The starting design is a 92-residue minibinder that lays its first and fourth helices against a Peptidase M15A C-terminal domain-containing protein.

Starting design: DNKDFKELFKKIIIIISGSSKDKEKGYKEAFKEVKKILKKAEKKGKDPKMIKNIKKKLKELEKEIKKGEKDSEEFPRNALIRLLLNLMDLMQ

Target: MVTSGYRSPKLNASVGGVKTSQHQKGQAADITAGSPEENKRLFDLARELNLPFCQLIDEKKYKWVHISYDMNNVKRQVLHL

Folding the sequences together gives this model.
């Protein structure tokens, strides 16, 4: 029986939906410092400074960094996509 | 120390996300945080060559923001991210 056990695709869609919605609301920024190494420094800094982010995402092996703020929803979700 | 970097990073994110209707005000607030960190670096005796270079880059960015050019939002955003990283290296 094939159930709705495709939770990985549903989870991935939920993450993508939150990302897109927060960009549309002006609550998110895609940041680059010019290299994966420098982007990793930014990613690590956001965690070290205890920033109240909603999502912090390593995009495509630090090709860029997504960070979002929602004052009503400080999930501090950390992802590697 | 960490509070100043936290505030600077937060202000950078607000600028890049486009949530501020007044981008010049957003940059001005970020510049305040950069200057605060630079003053602390001077009091702590950090590398004066690095301080001078960071001050030069800050002044160049202030001039660019005053011009009000809409053509290249990428340069001011990248320059501010660079200032953050340079300040981190300075304060290590």
């Amino acid at each position: 029986m094939v159930t709705s056990g495709y939770r990985s695709p549903k989870l991935n869609a939920s993450v993508g939906g939150v990302k897109t919605s927060q960009h549309q609301k002006g609550q998110a920024a895609d940041i680059t410092a010019g290299s994966p190494e420098e982007n990793k420094r930014l990613f690590d800094l956001a965690r070290e400074l205890n920033l109240p982010f909603c999502q912090l995402i390593d995009e495509k092996k630090y090709k860029w960094v997504h960070i979002s703020y929602d004052m009503n929803n400080v999930k501090r979700q950390v992802l590697h996509l | 120390d960490n509070k100043d970097f936290k505030e600077l990073f937060k202000k950078i994110i607000i600028i890049i996300s486009g949530s501020s209707k007044d981008k010049e005000k957003g940059y001005k607030e970020a510049f305040k945080e950069v200057k605060k960190i630079l003053k602390k670096a001077e009091k702590k005796g950090k590398d004066p060559k690095m301080i001078k270079n960071i001050k030069k880059k800050l002044k160049e960015l202030e001039k660019e923001i005053k011009k009000g050019e809409k053509d290249s939002e990428e340069f001011p955003r990248n320059a501010l991210i660079r200032l953050l990283l340079n300040l981190m290296d300075l304060m290590q």

Binder helix 1 runs from the target's L49 and L51 across to its strand residues A28, A29 and I67. Helix 4 lies along the target helix bearing L42 and L45, forming salt bridges with its E38 and R41. Every structure and outcome here is computed by prediction, and none is measured in an experiment. Replacements are always in the binder, and each mutant is built on, and compared with, the best design so far.

What happens with L85I and D89Q? L85 rests against the target's E38, R41 and L42, and D89 forms the salt bridge with R41. Predicted affinity falls sharply, and the mutant cannot be placed reliably on the target. Neutral glutamine gives up the charge pairing, while isoleucine branches closer to the backbone than leucine; either could be responsible.

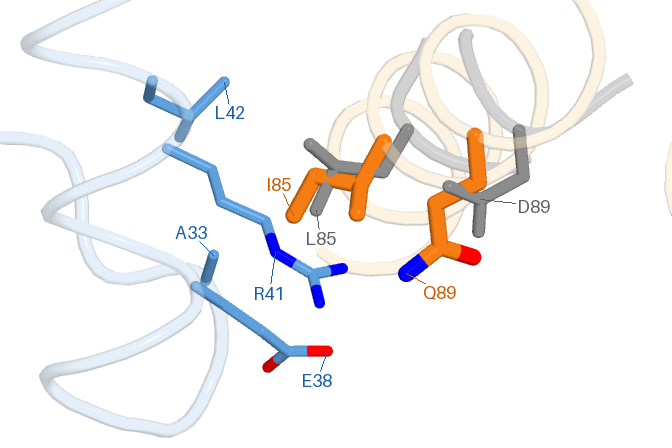
L85I and D89Q near target A33, E38, R41 and L42, with old side chains gray, new ones orange and target residues blue. Throughout, dashed lines are the polar contacts of just the one model drawn; the text follows the consensus of the predictions, so the two can differ.

How do E60D and N78I fare? E60, in helix 3, has no lasting contact with the target, and N78 only grazes target T32. The pair is computed to be favorable, and this mutant becomes the best design so far. D60 stays out of contact, but I78 settles against T32, and binder F9 gains target I31. A nonpolar side chain meeting threonine's methyl group is a plausible reason, although neither replacement is tested alone.

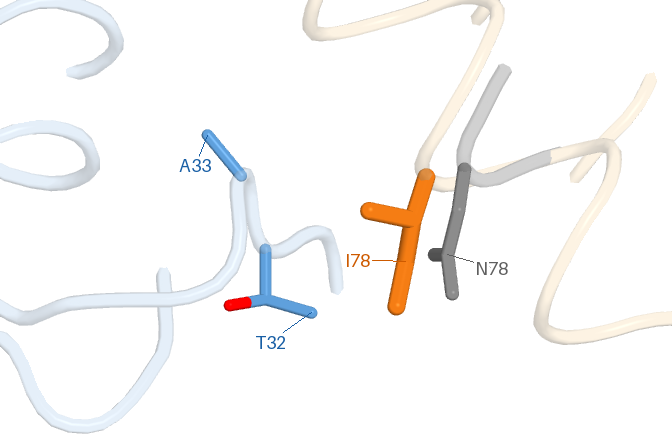
N78I beside target T32 and A33.

What follows from I14A and L85M? I14 brushes target Y69, and L85 lies on E38, R41 and L42. Predicted affinity falls a long way. A14 loses touch with the target, and M85 trades E38 for A33. The whole binder shifts: its N2 and F5 leave target L49, and K6 loses its hydrogen bond to N50. New contacts elsewhere on helix 1 apparently fail to compensate.

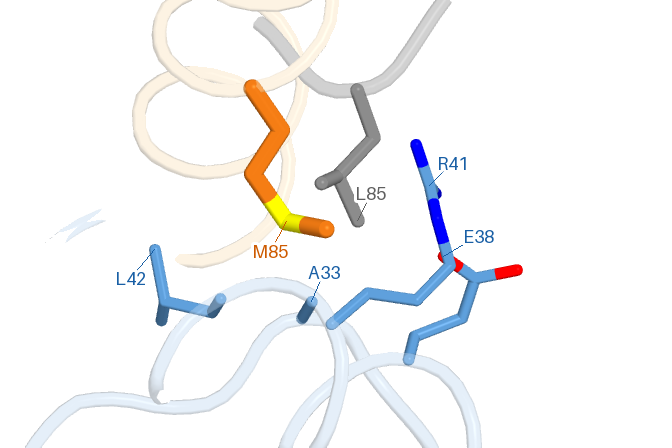
L85M among target A33, E38, R41 and L42.

Now consider F9Y with L84K: what do they do? F9 nestles among the target's I31, L45, A46, L49 and L51, while L84 touches L45. The result is computed to be strongly unfavorable, with no dependable bound arrangement. Both replacements bring polar groups to a greasy surface, and burying lysine's charge would probably be especially costly.

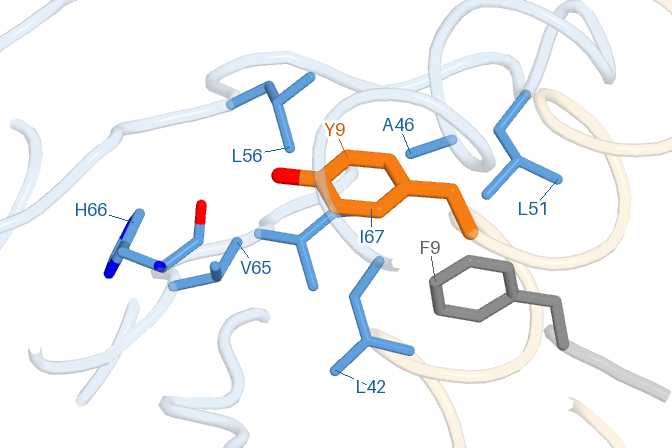
F9Y, overlaid on the earlier design's pose, with target L42, A46, L51, L56, V65, H66 and I67.

Where do I81Y and R82L lead? I81 contacts the target's I31, T32, A33 and L42, and R82 hydrogen-bonds to the backbone of A33. Predicted affinity falls steeply, and the prediction settles on no trustworthy complex. Tyrosine adds bulk and leucine removes a side-chain hydrogen-bond donor, but their effects cannot be separated here.

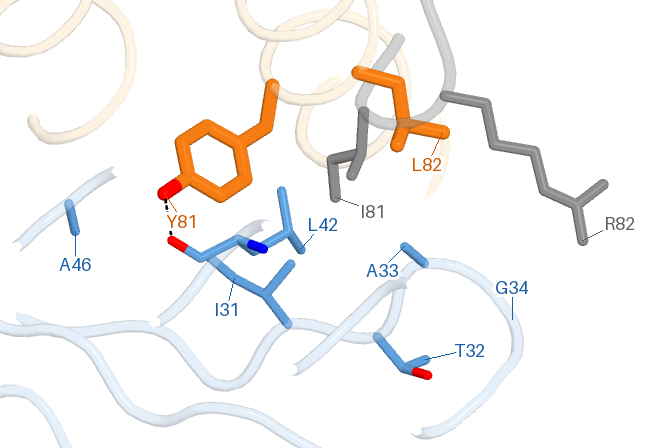
I81Y and R82L near target I31, T32, A33, G34, L42 and A46.

What about K10M with R82K? K10 leans on target L51, and R82 bonds to the A33 backbone, though it no longer has the starting design's salt bridge with E38. Predicted affinity rises, making this the best design so far, with D60 and I78 retained. M10 keeps the L51 contact, while K82 both holds the hydrogen bond and pairs with E38. The recovered salt bridge may help, as may an uncharged neighbor for L51.

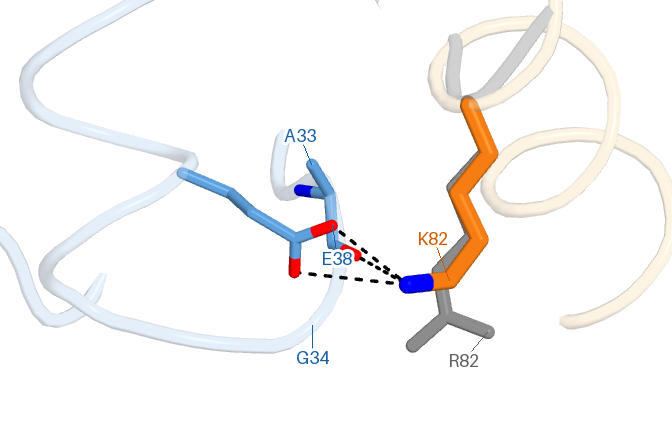
R82K beside target A33, G34 and E38.

How does the interface respond to K82Y and L84Y? K82 links to the target's A33 and E38, and L84 sits on L45. This combination is computed to be very unfavorable, and no convincing placement emerges. Losing the positive charge near E38 could contribute, as could fitting a larger, hydroxyl-bearing ring against L45.

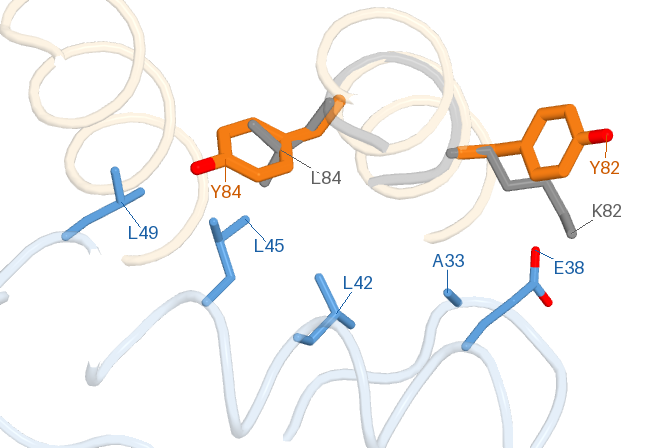
K82Y and L84Y, overlaid on the earlier design's pose, with target A33, E38, L42, L45 and L49.

What is the effect of I12V and I81A? I12 makes no consistent target contact, whereas I81 reaches I31, T32, A33 and L42. Predicted affinity is essentially unchanged, so the mutant is not kept. V12 remains out of contact, A81 reaches only A33, and binder F9 loses I31. New helix 1 contacts with the target's P52, Y69 and A29 may offset these losses.

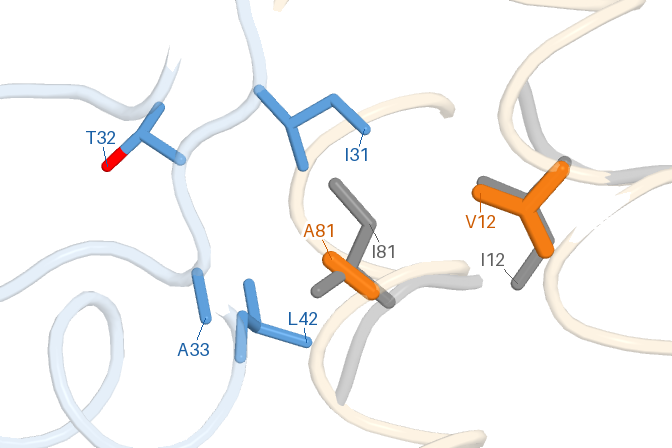
I81A and I12V, with target I31, T32, A33 and L42.

Suppose K82Y is paired with S17M: what then? S17 hydrogen-bonds to the backbone of target G26 and touches A28, while K82 engages A33 and E38. Predicted affinity falls. M17 spreads over Q27, A28 and A29 but loses the hydrogen bond; Y82 still bonds to A33 but cannot form the salt bridge. The added nonpolar contact seems a poor exchange for those polar links.

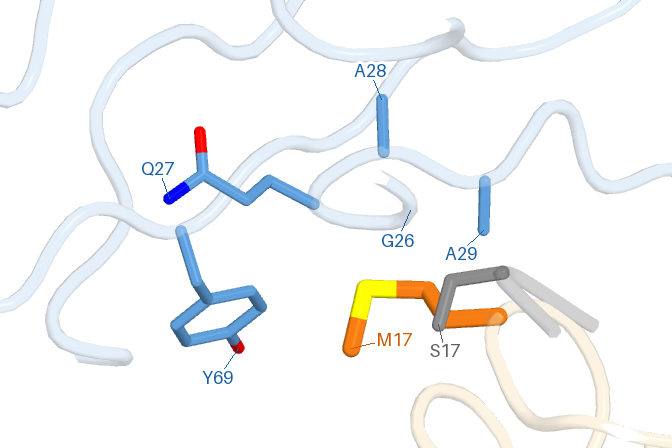
S17M near target G26, Q27, A28, A29 and Y69.

What comes of L58A with I81A? L58, in helix 3, has no regular target partner, and I81 lies against I31, T32, A33 and L42. The pair is computed to be neutral. A58 makes no contact, and A81 again keeps only A33, while binder S17 gains a hydrogen bond to Y69. Two similar results suggest that a large side chain at 81 is dispensable.

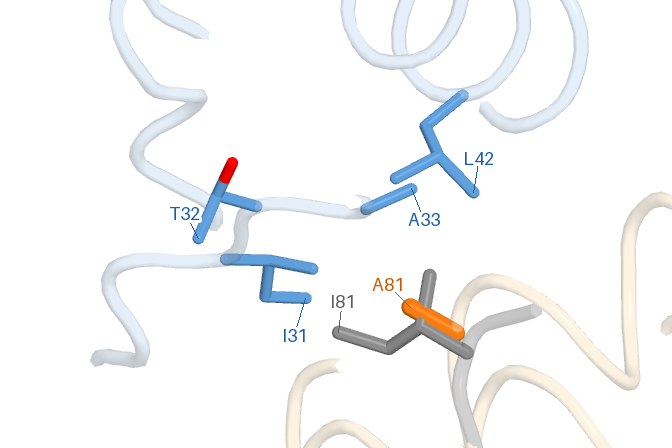
I81A beside target I31, T32, A33 and L42.

How do K6Y and L84W play out? K6 hydrogen-bonds to the backbone of target N50 and touches L51; L84 meets L45. Predicted affinity falls heavily. Y6 lies on L51 and P52 without the hydrogen bond, and W84 spans L42, L45 and L49. Meanwhile binder F9 loses L45 and A46, and F5 loses L49. The large tryptophan may crowd helix 1 off this patch, though the lost bond could also matter.

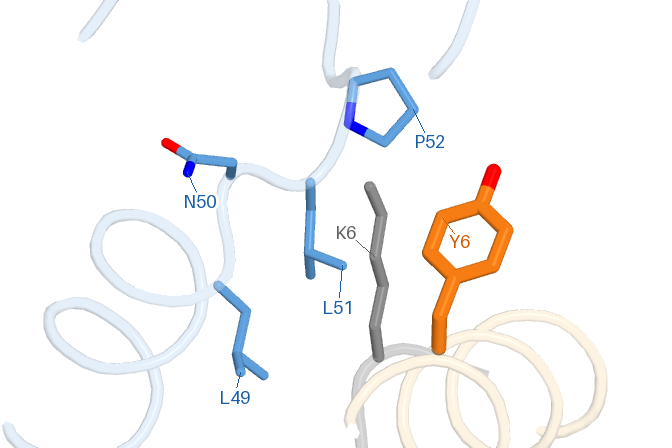
K6Y near target L49, N50, L51 and P52.

What does I81Y do alongside I13L? I13 contacts the target's I67 and Y69, and I81 covers I31, T32, A33 and L42. Predicted affinity holds about level. L13 keeps only I67, and Y81 retains all its predecessor's partners except T32. Tyrosine can evidently fit here, which casts suspicion on R82L in the earlier pairing, although the surrounding design has since changed.

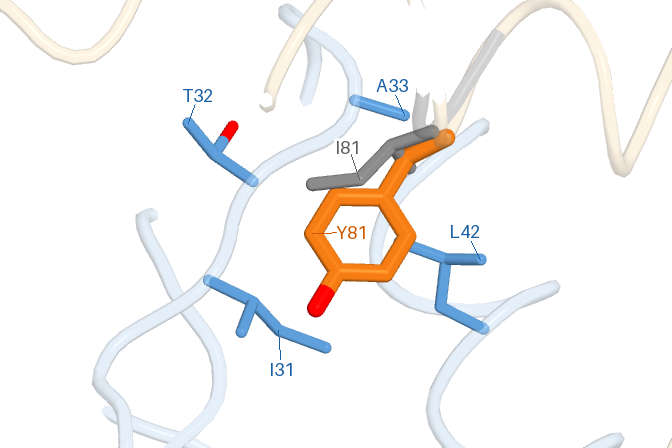
I81Y among target I31, T32, A33 and L42.

And if those positions become I13M and I81L? The isoleucines again start on target I67 and Y69, and on I31, T32, A33 and L42, respectively. The computed effect is negligible. M13 extends to A29 and I31, L81 lets go of T32, and binder S17 loses its bond to G26. Gains and losses may cancel, and both positions appear to accept varied nonpolar shapes.

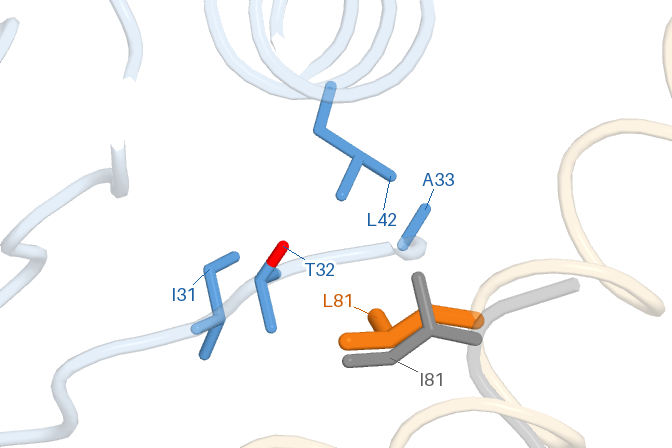
I81L with target I31, T32, A33 and L42.

What results from F5L and M10F? F5 rests on target L49, and M10 on L51. Predicted affinity hardly moves. L5 still reaches L49, while F10 has no persistent contact. This suggests that position 5 needs no aromatic ring and that the contact from position 10 contributes little.

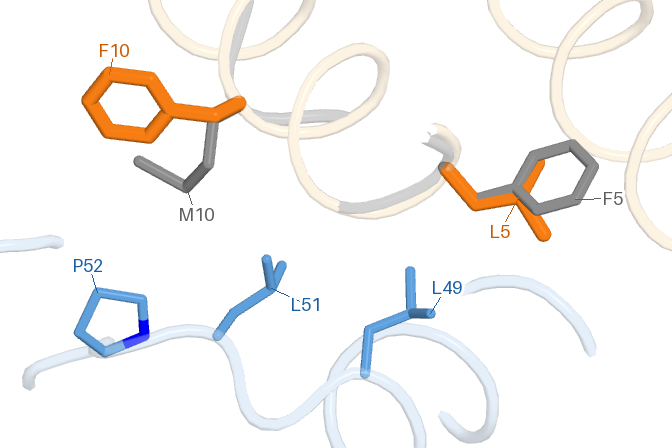
M10F and F5L near target L49, L51 and P52.

How does F9Y fare with L85F? F9 now sits among the target's I31, L42, L45, A46, L51 and I67, and L85 against E38, R41 and L42. Predicted affinity stays about the same. Y9 gives up I31 and I67 but hydrogen-bonds to the L42 backbone, which may pay for burying its hydroxyl. F85 keeps leucine's partners and adds A33, while binder K82 loses its bond to A33.

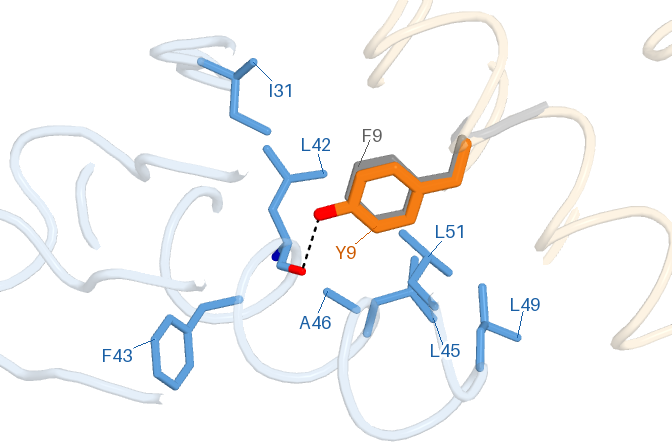
F9Y among target I31, L42, F43, L45, A46, L49 and L51.

What happens with F9M and I13K? F9 occupies the nonpolar patch around target L42, A46 and L51, and I13 adjoins I67 and Y69. The mutant is computed to be highly unfavorable, and its position on the target is uncertain. Methionine lacks the ring's broad surface, and lysine brings a charge toward I67; either may disrupt the hydrophobic center.

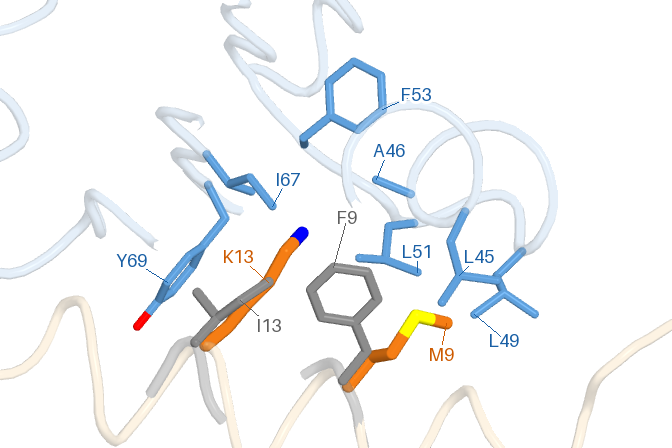
F9M and I13K, overlaid on the earlier design's pose, with target L45, A46, L49, L51, F53, I67 and Y69.

What if F9Y is combined with L84Y? F9 and L84 both touch target L45, with F9 also reaching across to I31 and I67. Predicted affinity falls markedly, and no reliable complex forms in the model. Since Y9 is tolerated alongside F85, and every mutant altering L84 fares badly, position 84 is the likelier cause.

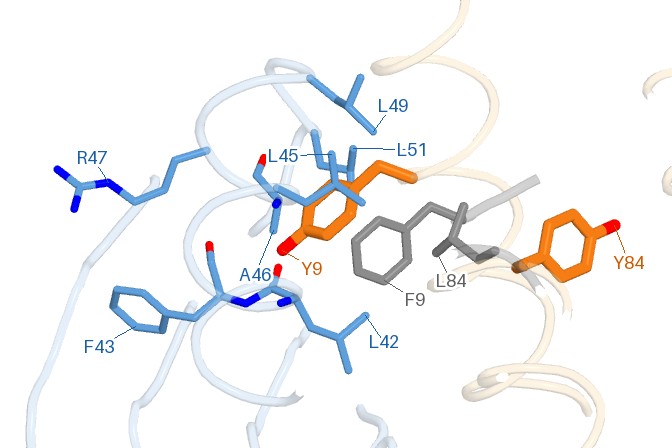
F9Y and L84Y, overlaid on the earlier design's pose, with target L42, F43, L45, A46, R47, L49 and L51.

How do I14V and L85N turn out? I14 skims target Y69, and L85 presses on E38, R41 and L42. The pair is computed to be unfavorable. V14 loses contact, and N85 only lightly meets A33, E38, R41 and L42. A shorter, polar side chain probably covers L42 less well, though the change at 14 may share the cost.

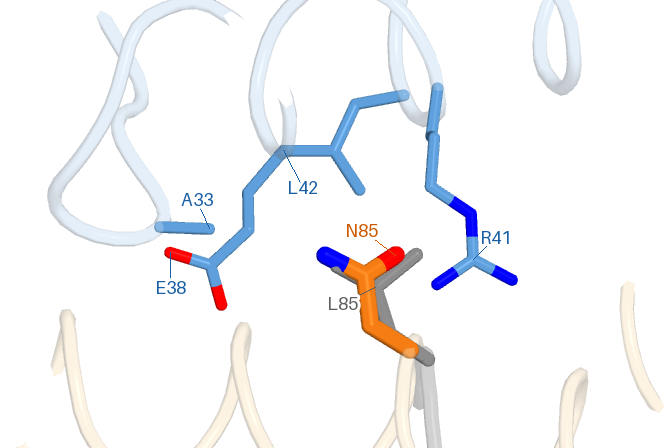
L85N near target A33, E38, R41 and L42.

The best design overall carries K10M, E60D, N78I and R82K, and its predicted affinity is far above that of the start, with a confidently modelled interface.

Final design: DNKDFKELFMKIIIIISGSSKDKEKGYKEAFKEVKKILKKAEKKGKDPKMIKNIKKKLKDLEKEIKKGEKDSEEFPRIALIKLLLNLMDLMQ

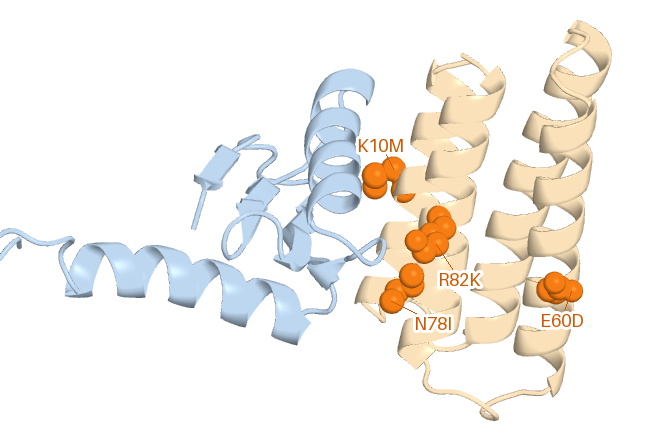
The final complex, with the target pale blue, the binder pale orange and side chains that differ from the start as orange spheres.

The predictions favor a binder with a hydrophobic center and polar links at its edges, though paired replacements leave each position's share uncertain. The center calls for an aromatic ring at binder position 9, a nonpolar residue at 13 against target I67, and leucine at 84 against L45. Leucine or phenylalanine at 85 suits L42, and isoleucine at 78 suits T32. Positions 5, 10 and 81 appear more forgiving.

At the edges, the favored design has lysine at 82 for target A33 and E38, aspartate at 89 for R41, and K6 and S17 for the backbones of N50 and G26. The predictions argue against lysine at 13 or 84, large rings at 84, isoleucine, methionine or asparagine at 85, and giving up polar links merely to add nonpolar contact.